The target is the bacterial hydrogenase maturation factor HypA.

Target sequence: MHEISLAGSVIDLIEAAAAREGFSRVRQVRCEIGELACVEVDALRTAFAAASKESCAAGAELEIITIAGEGVCPQCRVPVPMPSLYELCPLCGERPLEVRCGTEMRVKDLVVE

Starting binder sequence: QKKIRIIATLVFLKKVTVKTEDGEDKEWIVLIFEDDDNYYLFMYVNGKLYDSIESDKGFEDLLIYAEKKLKKLLKQ

In silico complex, binder last:
Amino acid sequence: MHEISLAGSVIDLIEAAAAREGFSRVRQVRCEIGELACVEVDALRTAFAAASKESCAAGAELEIITIAGEGVCPQCRVPVPMPSLYELCPLCGERPLEVRCGTEMRVKDLVVE
Amino acid sequence: QKKIRIIATLVFLKKVTVKTEDGEDKEWIVLIFEDDDNYYLFMYVNGKLYDSIESDKGFEDLLIYAEKKLKKLLKQ
């Protein structure tokens, strides 16, 4: 349910960058979003389109780069795929995985005019 | 066209749901992003921007600021 605020914050970040770098129109925004970040991608796209309408990013393409979830079992001590939070280790089946990566939310770069 | 690297990472997200005196739920959300130089704090109430600050101060100073704003909101 935070996709509206997240989209708004991305737009506000972009506007701050426009003021600093001196651009006035954005063609593309690239975001990196972890599969474990609890972000509904389709909802984020809709919220971004709405939030961008009266900004320098109006009409911009939002490219979402998904970062795969990866966890480490504290017992097996090897990295394994982690498609969701609260996974048990697929090797031993006994221990919850600790997140190694996949919770990121990052505005990576912009293509501007 | 040119590409501008931003690399602004979400480093904090907190959501608080509060009940007002009239019994409605209000959703307060704070997000903090970090790039090489600055922190960017955004606060939303029911999805609408309530406050924002760009700061080169430390992360903990922004958390104190956010908590102070939440307390002020709860008094309303």

All structures and binding effects described here are computed predictions, and experiments might show something different.

Problem: Binder residue Y40 lies in the fourth strand and rests against L13 in a target helix. What does Y40P do?

Solution: The mutant is a far poorer predicted binder, so the starting design remains the parent sequence. No reliable bound arrangement emerges. Proline removes the aromatic ring and lacks the backbone NH used in strand pairing, so it probably disturbs both the contact and the sheet.

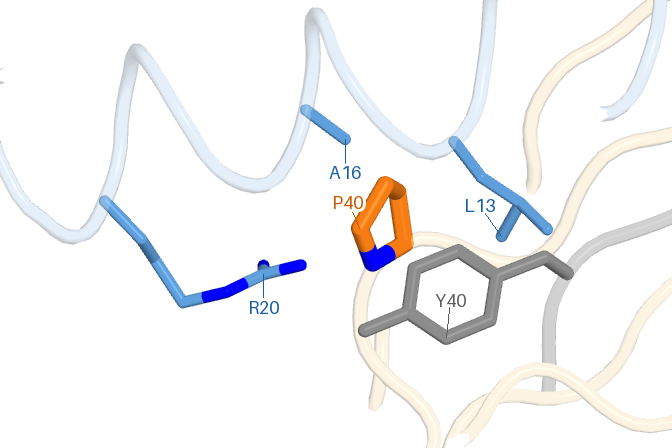
Y40P laid onto the parent's pose, with the old side chain in gray, the new one in orange and target L13, A16 and R20 in blue. These views use one predicted model apiece and draw its polar contacts as dashes; the text counts only contacts that most of the models share.

Problem: In the binder's second strand, T9 hydrogen-bonds to target R106. How does T9I fare?

Solution: It is predicted to be strongly deleterious and is dropped. Isoleucine touches R106 without the hydrogen bond, and binder I7 loses its backbone bonds to target V107 and K108. The threonine hydroxyl may help hold the binder and target strands in alignment.

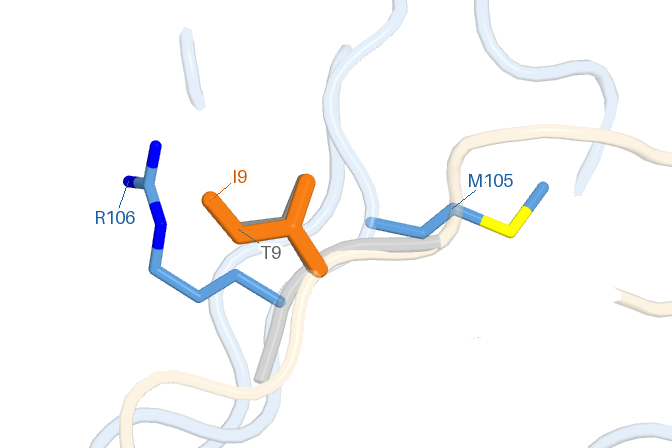
T9I beside target M105 and R106.

Problem: Binder F33, in the third strand, contacts target S9, L13 and M105. Binder Y44, in the fourth, touches target S5 and S9 and hydrogen-bonds to D12 and the S9 backbone. What happens with F33L and Y44W together?

Solution: The pair is predicted to be very harmful and is not kept. The mutant cannot be placed on the target with confidence, and this result alone cannot assign the loss to either mutation.

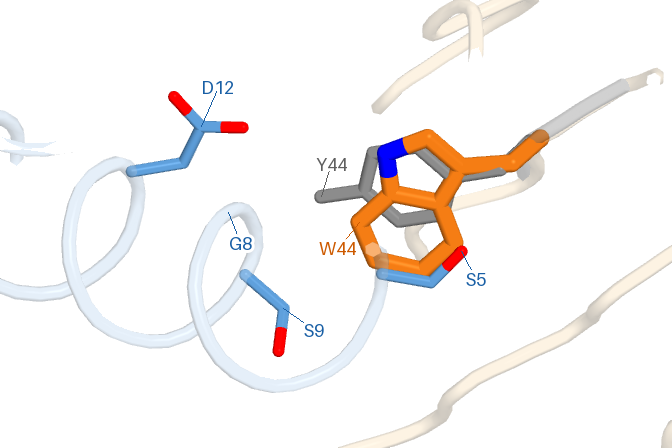
Y44W laid onto the parent's pose, near target S5, G8, S9 and D12.

Problem: Binder I4, in the first strand, lies against target E21, F23 and V112 and pairs with the L110 backbone. Binder A8, in the second, pairs with the target's V107 backbone. What follows from I4Y with A8E?

Solution: This mutant is a poorer predicted binder, and the parent sequence stays. Y4 keeps the old contacts, while E8 adds packing against target L13 and a salt bridge to R20. Among other shifts, however, binder I7 loses its backbone bonds to target V107 and K108. The lost pairing may outweigh the gains, though neither mutation is tested alone.

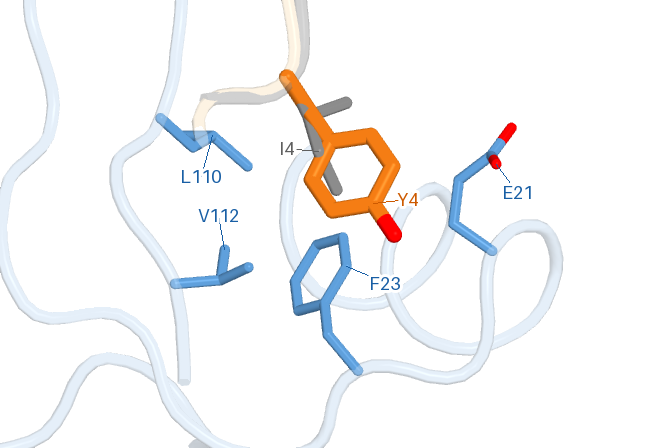
I4Y among target E21, F23, L110 and V112.

Problem: The ring of binder F33 reaches both the target helix, at S9 and L13, and the target strand, at M105. What is the effect of F33A?

Solution: F33A is predicted to be highly deleterious and is discarded. No dependable complex is obtained. A methyl group probably leaves too much of the space between helix and strand empty.

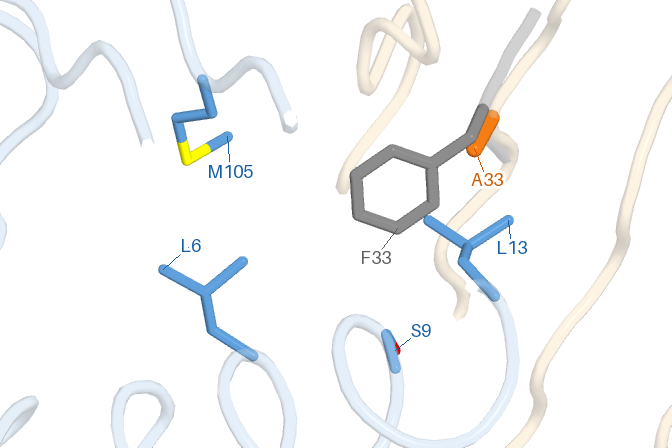
F33A with target L6, S9, L13 and M105.

Problem: Y44F removes the hydroxyl from the binder tyrosine that bonds to target D12 and the S9 backbone. How does the prediction respond?

Solution: The mutation is predicted to be neutral, and the parent sequence is unchanged. F44 sits against target S5 and G8 without those hydrogen bonds, and binder K2 loses its packing against target V112. The hydroxyl appears dispensable.

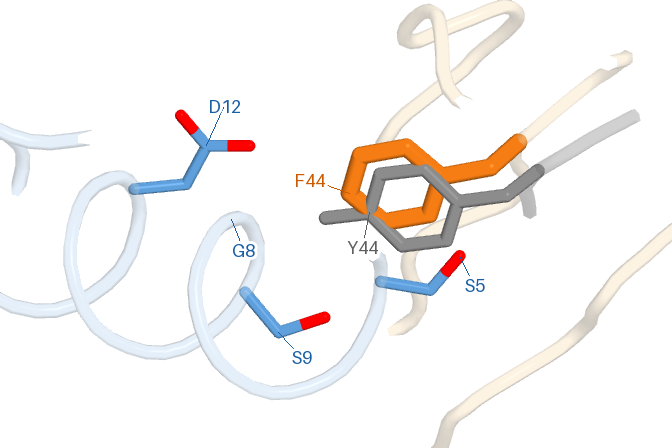
Y44F facing target S5, G8, S9 and D12.

Problem: The same binder tyrosine lies over target S5 and S9. What does Y44W do by itself?

Solution: It gives a better predicted binder, which becomes the parent sequence. W44 covers target S5 and G8 and hydrogen-bonds to S9. Glycine leaves a shallow patch on a helix, which the broad indole may fill better than either smaller ring. This also points to F33L as the likely source of harm in the earlier pair.

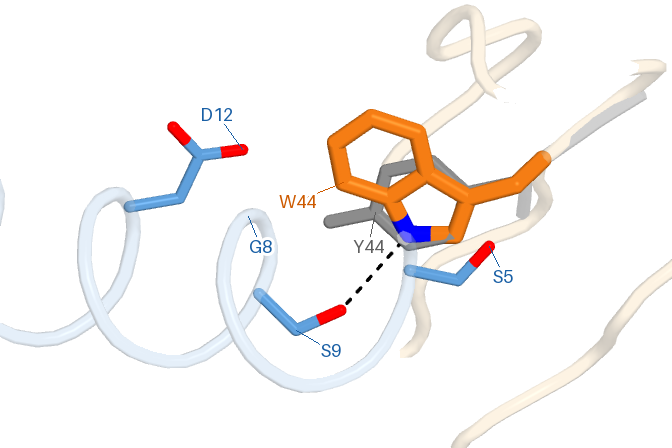
Y44W facing target S5, G8, S9 and D12.

Problem: K72, in the binder's helix, makes no lasting contact with the target. What comes of reversing its charge with K72E?

Solution: K72E is predicted to be harmless but is not adopted. Glutamate makes no lasting contact either, which probably explains the indifference.

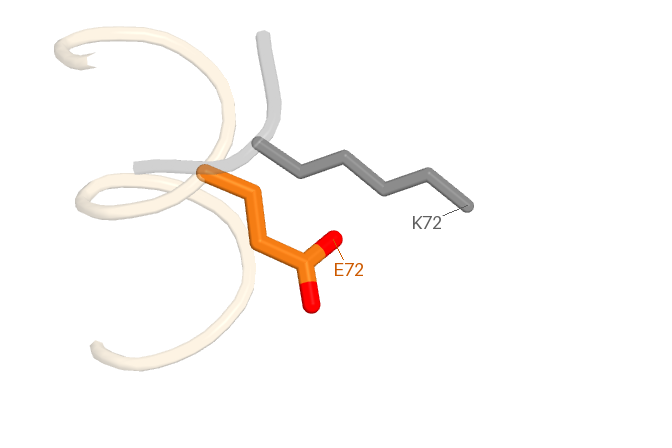
K72E, with no target residue near enough to be drawn.

Problem: Binder L31, in the third strand, presses against target S5 and L6, while binder E54, in the fifth, only grazes target R20. How do L31T and E54L fare together?

Solution: They are predicted to be harmful, and neither is kept. T31 trades the leucine's packing for a hydrogen bond to target S9, and L54 finds no steady partner. Other binder residues gain some packing, but binder K3 loses a salt bridge to target D109. Poorer nonpolar cover of target L6 or the missing charge near R20 could each contribute.

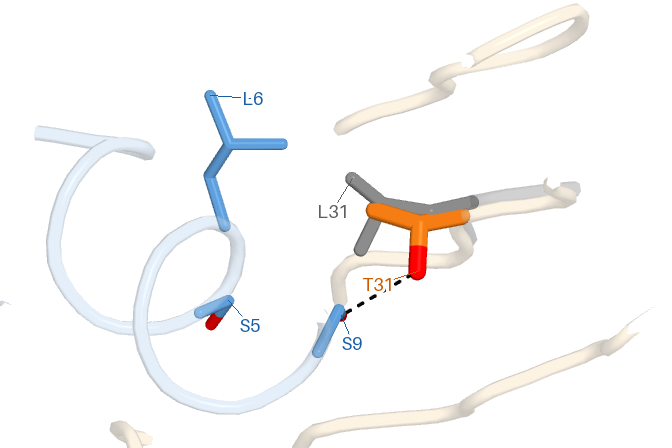
L31T near target S5, L6 and S9.

Problem: Binder L13, in the second strand, just brushes target H2, and binder I29, in the third, contacts target H2 and S5. What do L13Q and I29V bring?

Solution: The combination is predicted to be beneficial, and both mutations enter the parent sequence. Q13 lies against target M1, V29 keeps the isoleucine's contacts, and binder E54 forms a salt bridge with target R20. A polar side chain may suit the target's amino terminus, but the credit cannot be divided between the mutations.

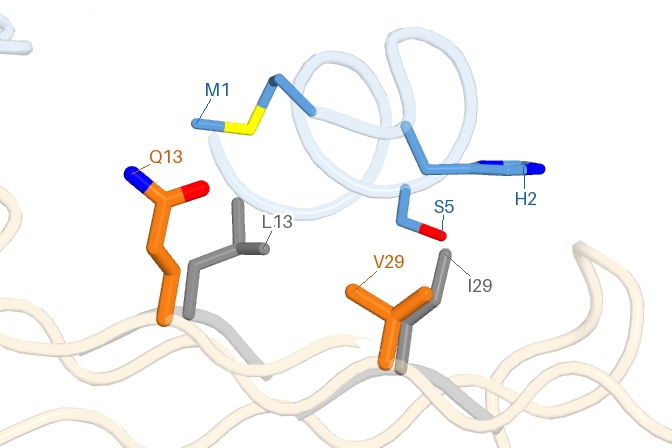
I29V and L13Q around target M1, H2 and S5.

Problem: Binder F33 still meets target S9, L13 and M105, and binder L49, in the fifth strand, has only a marginal contact with target D12. What results from F33P with L49Q?

Solution: The result is a much poorer predicted binder, which is set aside. Its position on the target is uncertain. Given F33A, losing the ring is the likelier cause, perhaps compounded by proline in a strand, although L49Q may contribute.

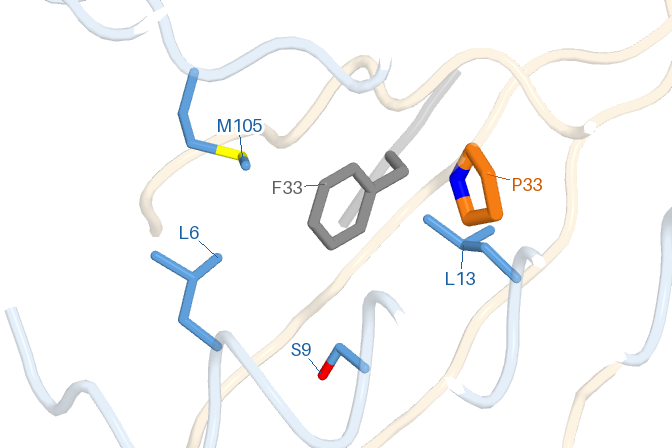
F33P laid onto the parent's pose, with target L6, S9, L13 and M105.

Problem: Binder L10, in the second strand, meets target M105 through both packing and a backbone hydrogen bond. What does L10A change?

Solution: L10A is predicted to be deleterious, so leucine stays. Alanine keeps both kinds of contact, and binder Q13 now reaches M105 too. However, binder I6 loses its packing against target V107, and binder I7 lets go of target K108. A longer side chain may help seat the whole strand.

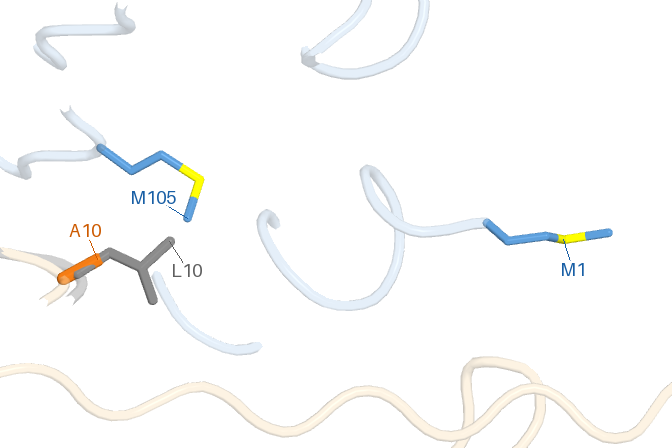
L10A beside target M1 and M105.

Problem: Binder I7, in the second strand, pairs with the backbone of target V107 and K108 and leans on K108. What is the effect of I7F?

Solution: This mutation is predicted to be helpful and joins the parent sequence. F7 keeps the backbone bonds and packs against target R106 instead. Binder I6 gains contact with target D109, while binder Y40 loses a hydrogen bond to target R20. Aromatic rings often sit favorably against arginine, which may explain the gain.

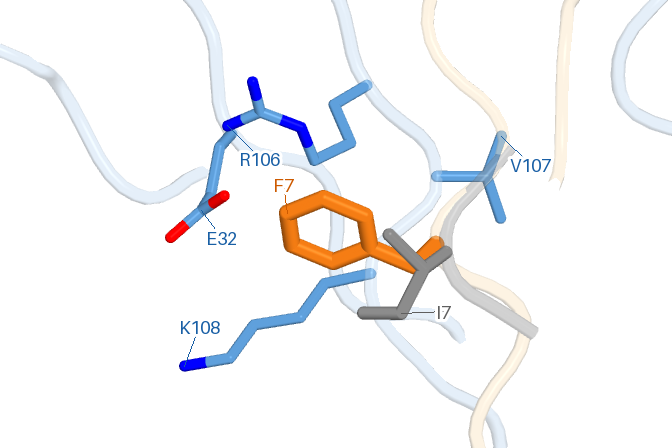
I7F with target E32, R106, V107 and K108.

Problem: Binder K2, in the first strand, touches target V112 and pairs with its backbone. How does K2H compare?

Solution: K2H is predicted to be neutral and is not carried forward. Histidine preserves both interactions, suggesting that the lysine's charge matters little.

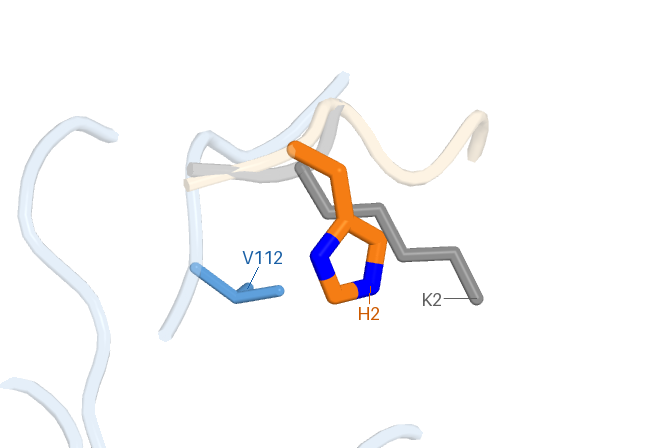
K2H next to target V112.

Problem: Binder K3, also in the first strand, rests on target D109, close to the like charge of target R30. What does K3R do?

Solution: The mutant is neither a better nor a poorer predicted binder, and lysine remains. Arginine adds a hydrogen bond to target Q28 and a salt bridge to D109, and binder Y40 regains its bond to target R20. Repulsion from R30 persists and may offset these gains.

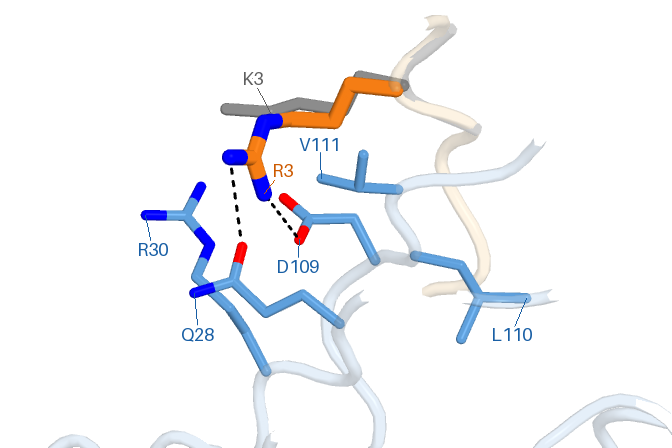
K3R among target Q28, R30, D109, L110 and V111.

Problem: L10M puts a flexible side chain where binder L10 packs and pairs with target M105. What follows?

Solution: The swap is predicted to be harmless, with no advantage, so the parent sequence stands. Methionine keeps the M105 contacts and also reaches target M1, while binder Y40 bonds to target R20. Unlike alanine, it seems to supply enough nonpolar bulk.

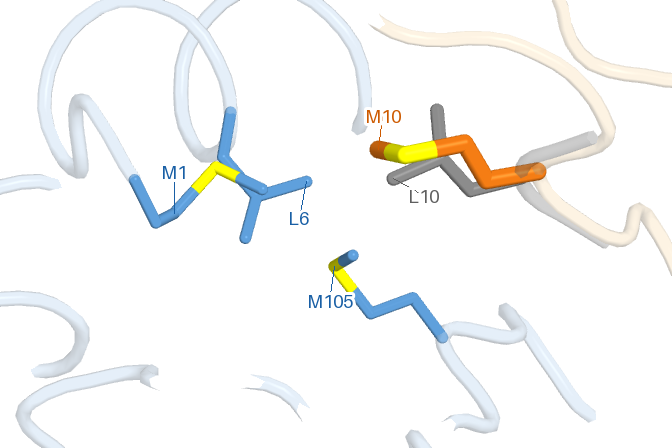
L10M with target M1, L6 and M105.

Problem: K2Q places an uncharged amide where binder K2 packs and pairs with target V112. How does it fare?

Solution: It is predicted to be neutral and is not retained. Glutamine keeps the backbone bond without the packing, and binder Y40 again bonds to target R20. As with histidine, the backbone seems to matter more than the side chain.

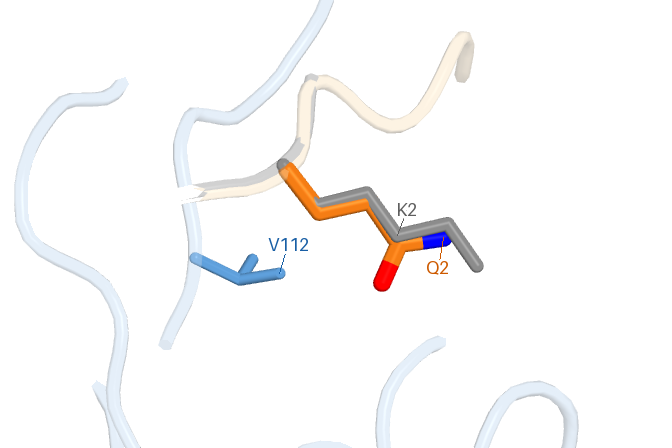
K2Q next to target V112.

The best design overall carries I7F, L13Q, I29V and Y44W. It is a far better predicted binder than the starting design, and its interface is modelled with confidence.

Final binder sequence: QKKIRIFATLVFQKKVTVKTEDGEDKEWVVLIFEDDDNYYLFMWVNGKLYDSIESDKGFEDLLIYAEKKLKKLLKQ

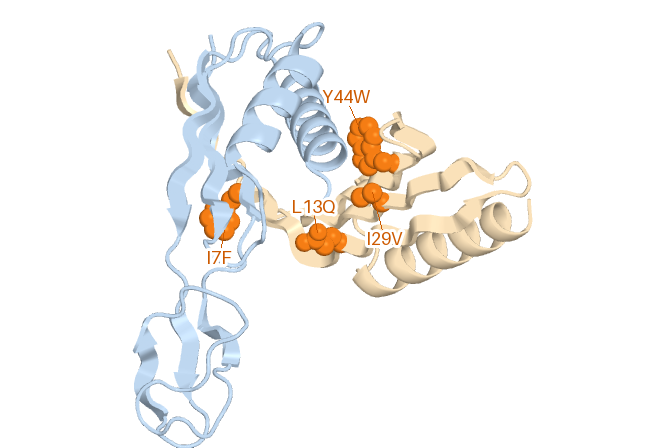
The whole final complex, with the target in pale blue, the binder in pale orange and the side chains that differ from the start as orange spheres.

What, then, does HypA want from a binder? The predictions favor backbone pairing along the target strand from M105 to V112, supplied by binder positions 2, 4, 6, 7, 8 and 10. Along this edge they prefer phenylalanine at position 7 and a hydrogen-bonding threonine at 9, both meeting target R106, with leucine or methionine at 10 against target M105. Binder positions 2 and 3 tolerate the polar replacements tried.

Against the target helix, the predictions favor a largely aromatic binder face: F33 between target L13 and M105, Y40 and the untested F42 against that same leucine, and tryptophan at position 44 over target S5, G8 and S9. Binder Q13 and V29 are favored as a pair near the target's amino terminus. So is keeping the binder's nonpolar L31 by target L6 together with its acidic E54 by target R20.

The predictions argue against proline in the contacting strands, a smaller side chain at binder position 33, alanine at 10, and changes that loosen the backbone pairing at position 7, even when they add a salt bridge elsewhere.